# An Fv against an Aureitalea marina RNA-binding protein

This site posed a mixed chemical problem: hydrophobic helix surfaces lay among lysines and glutamates, so a binder had to cover nonpolar patches without stranding the neighbouring charges. The target was an RNA-binding protein from Aureitalea marina, possibly a single domain of it.

Target: MAKRKRSEQSMGDALNEILGKGPLSRGLDKVRVAEAWNAVMGPAIEKYTDRIYLENQTLYVSLSSSVLREELSYGREKIVRLLNEQLEKELVKELVLR

Starting Fv: VH: EVQLVQSGAELKKPGESLKISCKASGYSFITYLSVWVRQMPGEGLEWMGSIYPLDSDTRYSLSFEGRVTFSVDKSTTTAYLQWSSLKVSDSAIYYCARGDSLIYALLYLDPWGQGTLVTVSS VL: DIVMTQSPSSLSASVGDRVTITCRASQSIGKYLNWYQQKPGKAPKVLIYAASRLQSGIPSRFSGSGSGSHFTLTISSLQPEDFATYYCQEVNLNLRFTFGQGTKVEIK

HC and LC mark the binder's heavy and light chains, each numbered sequentially; residues without a chain label belong to the target. All structures and outcomes here were computed, and none was measured.

## HC T31V + L107M + L109F + LC L93Y

With these substitutions, the complex was predicted to form more readily than with the starting Fv. HC V31 swapped a hydroxyl for a methyl, kept V67 and L68, and reached E71. Where leucine had grazed P43, LC Y93 lay against G42 and P43 and hydrogen-bonded to E46. HC 107 and 109 made no lasting target contact, and LC Y32 lost its bond to the A39 backbone. Credit could not be divided, and all four substitutions entered the incumbent, the best design so far.

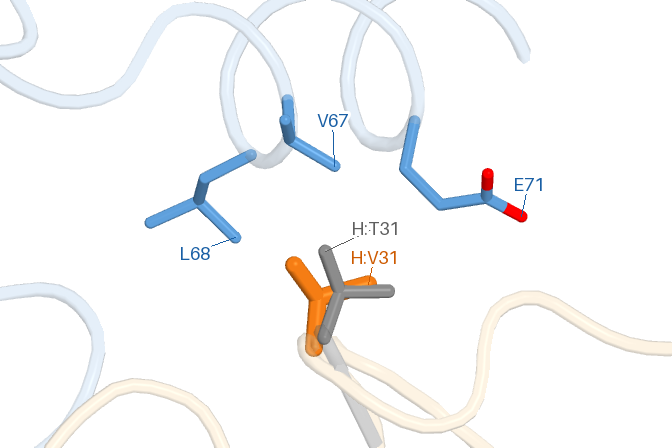
HC T31V beside V67, L68 and E71, with the old side chain gray, the new one orange and target residues blue. In every panel, a dashed line is a polar contact in that particular model; a bond that most other predictions lack is treated as absent in the text.

## HC L54F + L102M + LC Y93R

This variant was a weaker predicted binder than the incumbent. HC F54 and M102 each added contact with L68, while LC R93 gave up G42 and P43 for a salt bridge to E46. HC V31 lost V67 and HC Y32 lost E71, suggesting that the new contacts came at the expense of CDR-H1.

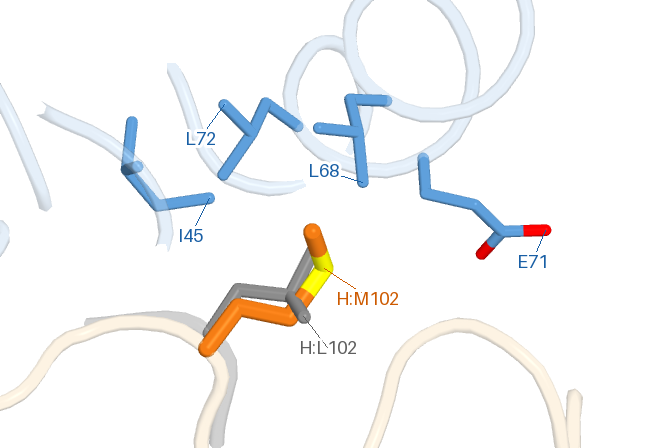
HC L102M with I45, L68, E71 and L72.

## HC S28N + Y32R + I103F + A105V

The variant behaved in the model much like the incumbent, which stayed. HC N28 gained a hydrogen bond to E71, and HC R32 replaced tyrosine's hydrogen bond there with a salt bridge. HC F103 lost V40 and HC L106 lost K78, but HC V105 preserved the backbone bond to V40. Gains and losses may have cancelled.

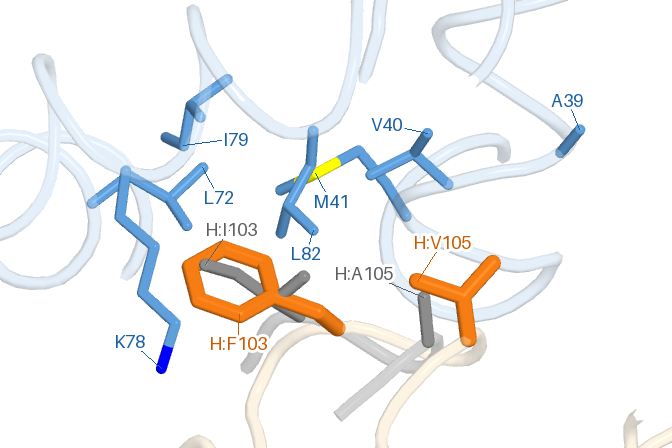
HC I103F + A105V amid A39, V40, M41, L72, K78, I79 and L82.

## HC Y52F + LC Y93R

After this pair, the complex was expected to form about as readily, and the incumbent stood. HC F52 retained A44 and added Y48. LC R93 exchanged tyrosine's contacts for a hydrogen bond to the N38 backbone. Arginine therefore seemed tolerable here, and unlikely by itself to explain the earlier decline.

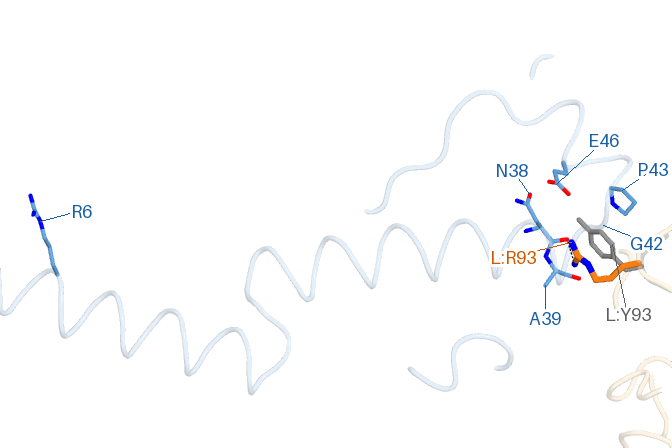
LC Y93R near R6, N38, A39, G42, P43 and E46.

## HC S28N + L54Q + D55E + LC Y93T

Predicted binding was weaker than the incumbent's. HC Q54 left Y48 to hydrogen-bond with S65. HC E55 kept its charge but lost the K47 salt bridge and Y48 hydrogen bond, perhaps because it was too long. LC T93 made no lasting contact, and although HC N28 engaged E71, HC Y32 let go of it.

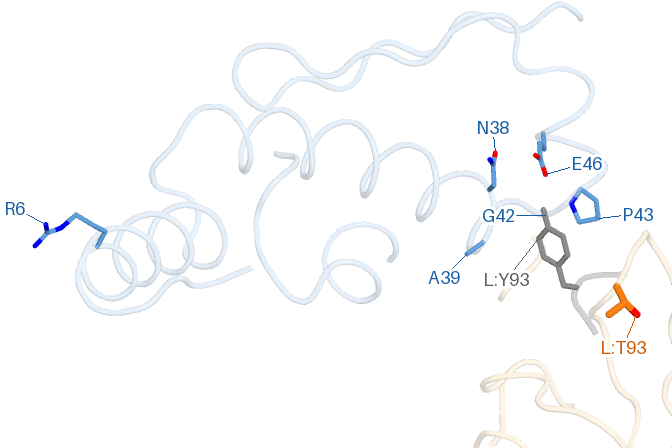
LC Y93T near R6, N38, A39, G42, P43 and E46.

## HC S28D + Y32F + L54M

This combination was modelled as a compromised binder. HC D28 placed a carboxylate near E71, probably repelling it, while HC F32 lacked the hydroxyl that had bonded to that glutamate. HC M54 extended from Y48 to S65 and L68, apparently without compensating.

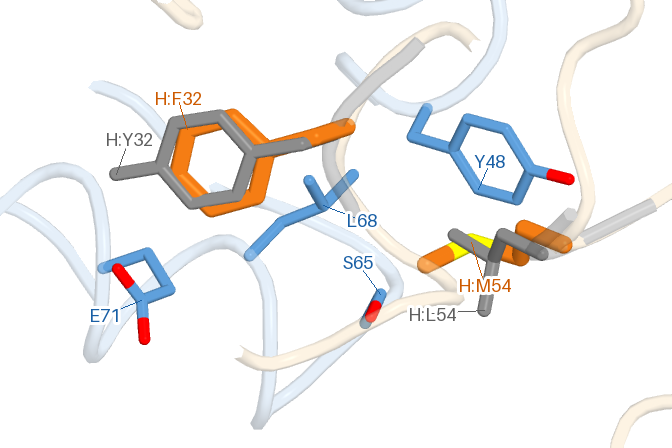
HC L54M + Y32F with Y48, S65, L68 and E71.

## HC L106Y + LC Y93S

These substitutions made the complex less favorable in the prediction. HC Y106 held L82 but lost leucine's contact with K78. LC S93 only brushed P43 and no longer bonded to E46, consistent with a side chain too short to span the gap.

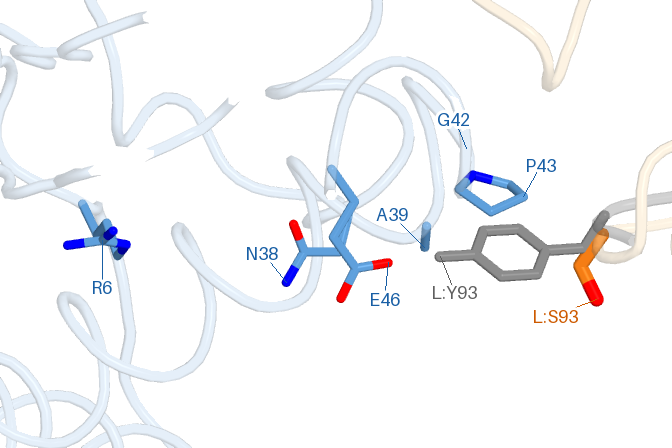
LC Y93S near R6, N38, A39, G42, P43 and E46.

## HC R59S + I103L + L106Y

The variant was computed to bind more weakly than the incumbent. HC 59 had no lasting target contact in either form, and HC L103 and Y106 both lost K78. A second decline involving HC Y106 hinted that its ring suited this spot poorly, although it was never tested alone.

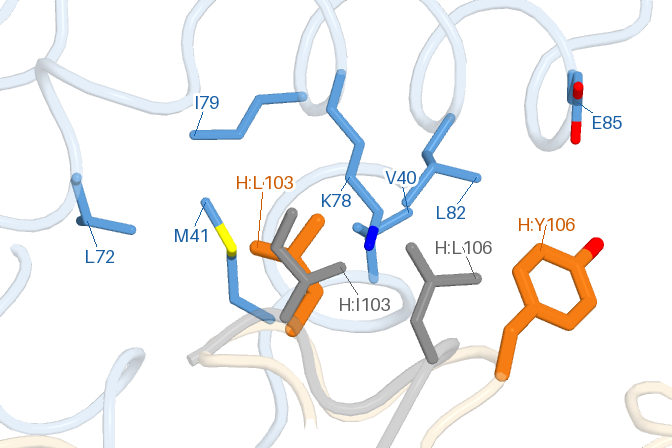
HC I103L + L106Y amid V40, M41, L72, K78, I79, L82 and E85.

## HC Y32K + L54H + D57Q

This set behaved as a poorer binder in the model. HC K32 failed to engage E71 despite its complementary charge, and neutral HC Q57 forfeited the salt bridge to K47. New hydrogen bonds from HC H54 to Y48 and S65 apparently did not cover those losses.

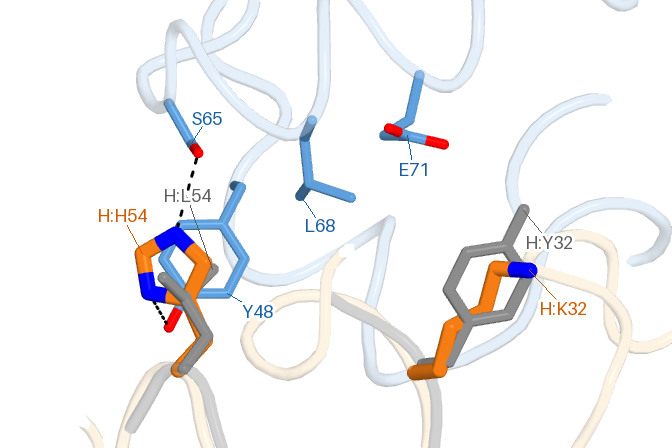
HC L54H + Y32K with Y48, S65, L68 and E71.

## HC L54I + L102W + LC Y32T

The complex was expected to form less readily with these changes. HC I54 only skimmed Y48 and S65, suggesting that leucine's branching fitted better. HC W102 found no partners beyond leucine's E71 and L72 despite its bulk, and LC T32 lost a marginal contact with A39.

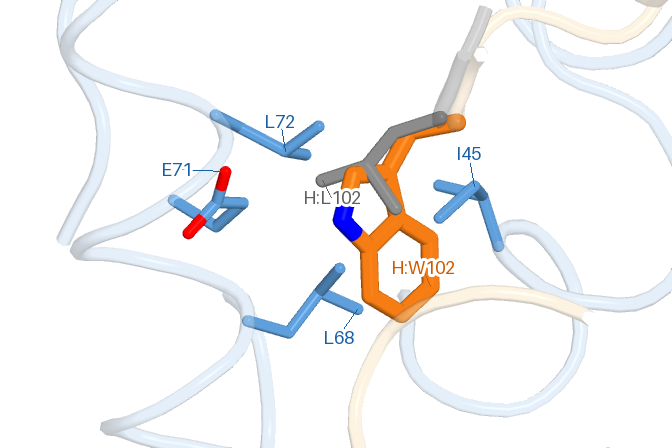
HC L102W with I45, L68, E71 and L72.

## HC I103L + LC Y32H

This variant was a stronger predicted binder and became the incumbent. The contacts did not explain why: HC L103 kept M41, K78 and L82 but lost V40 and I79, and LC H32 gave up tyrosine's faint contact with A39.

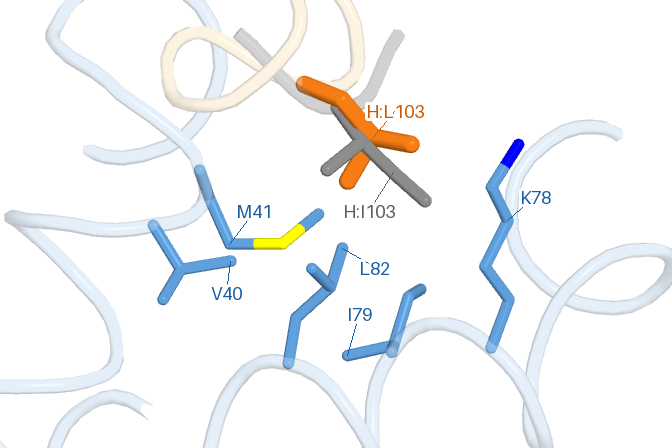
HC I103L amid V40, M41, K78, I79 and L82.

## HC S28N + D100A + L103I

The model treated this variant as an improved binder, and it took over as incumbent. Restored HC I103 regained V40 and I79 but lost K78. HC N28, like serine, only grazed V67 and E71. HC 100 made no lasting target contact, so any benefit from removing its charge was presumably indirect. The reversal suggested that leucine at HC 103 had not been essential to the preceding gain.

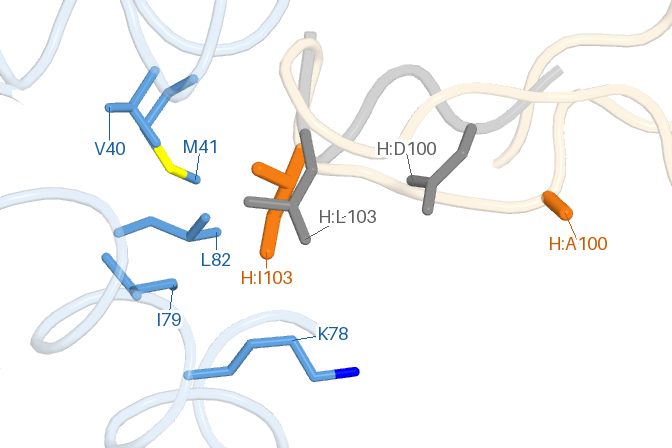
HC L103I + D100A with V40, M41, K78, I79 and L82.

## HC Y104F + L106S + LC R53H

These substitutions were predicted to make the complex form far less readily. HC F104 preserved tyrosine's contacts, including backbone bonds to V40 and M41. HC S106 traded nonpolar contact with K78 and L82 for a hydrogen bond to K78, and LC H53 lost the E85 salt bridge. Those two losses along one helix were the likelier causes.

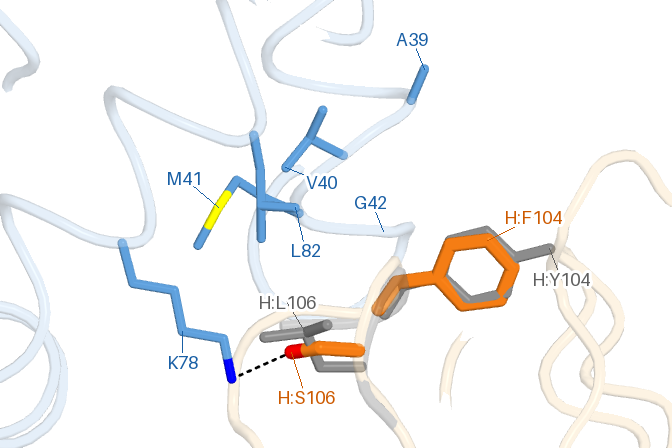
HC Y104F + L106S with A39, V40, M41, G42, K78 and L82.

## HC Y32S + L102R + Y104A + LC Y93W

Predicted binding fell far below the incumbent's. HC S32 lost E71, while HC R102 formed a salt bridge to it but left L68. HC A104 retained its backbone bonds without the ring's cover over M41 and G42. LC W93 sat loosely and lost the bonds to N38 and E46, so an aromatic ring alone seemed insufficient there.

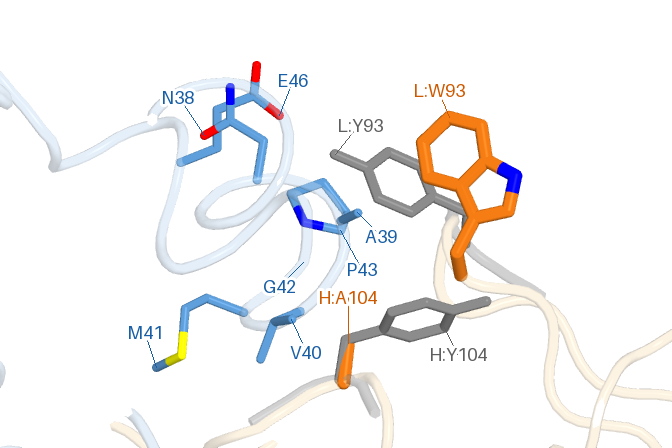
LC Y93W + HC Y104A with N38, A39, V40, M41, G42, P43 and E46.

## HC V31K + Y104T + LC Y93S + L95G

This variant was modelled as a severely compromised binder. HC K31 bridged to E71 but abandoned V67 and L68, and HC Y32 lost E71. HC T104 added a hydrogen bond to the M41 backbone but stopped packing against that residue. LC S93 and G95 left P43 largely uncovered. The new polar bonds probably could not repay so much lost packing.

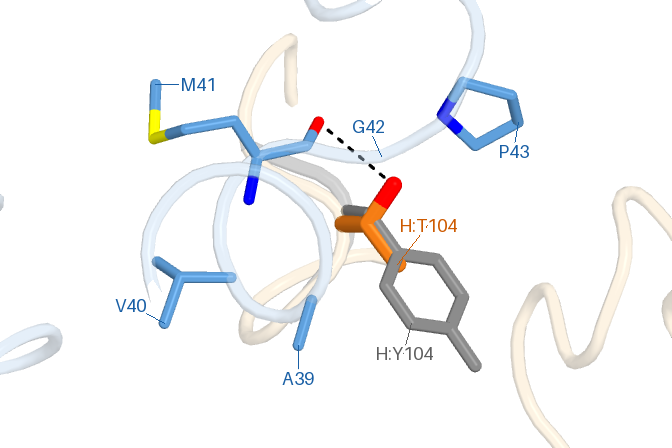
HC Y104T with A39, V40, M41, G42 and P43.

## What the predictions favored

The best design carried HC S28N + T31V + D100A + L107M + L109F + LC Y32H + L93Y. It was predicted to bind far better than the starting Fv, with a confidently modelled interface.

Final Fv: VH: EVQLVQSGAELKKPGESLKISCKASGYNFIVYLSVWVRQMPGEGLEWMGSIYPLDSDTRYSLSFEGRVTFSVDKSTTTAYLQWSSLKVSDSAIYYCARGASLIYALMYFDPWGQGTLVTVSS VL: DIVMTQSPSSLSASVGDRVTITCRASQSIGKHLNWYQQKPGKAPKVLIYAASRLQSGIPSRFSGSGSGSHFTLTISSLQPEDFATYYCQEVNYNLRFTFGQGTKVEIK

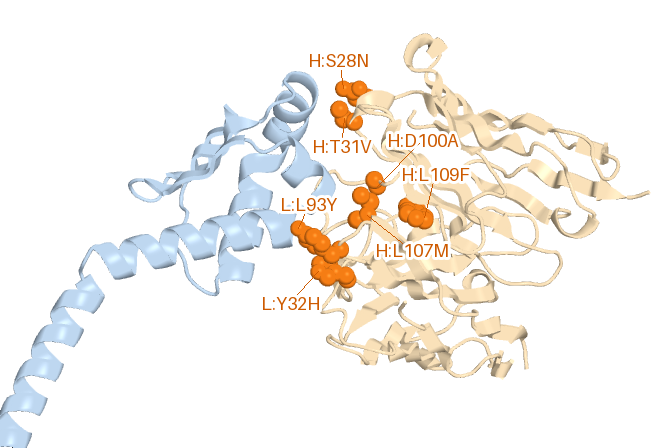
The final complex, with the target pale blue, the binder pale orange and side chains that differ from the start as orange spheres.

Because substitutions always came in groups, preferences at single positions remained inferences. The predictions favored a hydrophobic CDR-H3: leucine at HC 102 against L68 and L72, isoleucine or leucine at HC 103 against M41 and L82, and leucine at HC 106 beside K78 and L82. HC 104 and 105 supplied backbone bonds to V40 and M41, with an aromatic ring at HC 104 covering M41 and G42.

Around that core, they favored valine at HC 31 for V67 and L68, tyrosine at HC 32 for E71, leucine at HC 54 for Y48, aspartates at HC 55 and 57 for K47, and arginine at LC 53 for E85. Tyrosine at LC 93 combined packing over P43 with hydrogen bonds to N38 and E46, supported by LC L95. Arginine appeared tolerable at HC 32 and LC 93.

They disfavored variants that put an acid near E71, broke the K47 or E85 salt bridges, shrank LC 93 or replaced HC L106. The largest predicted losses all involved trading established nonpolar packing for a new polar contact.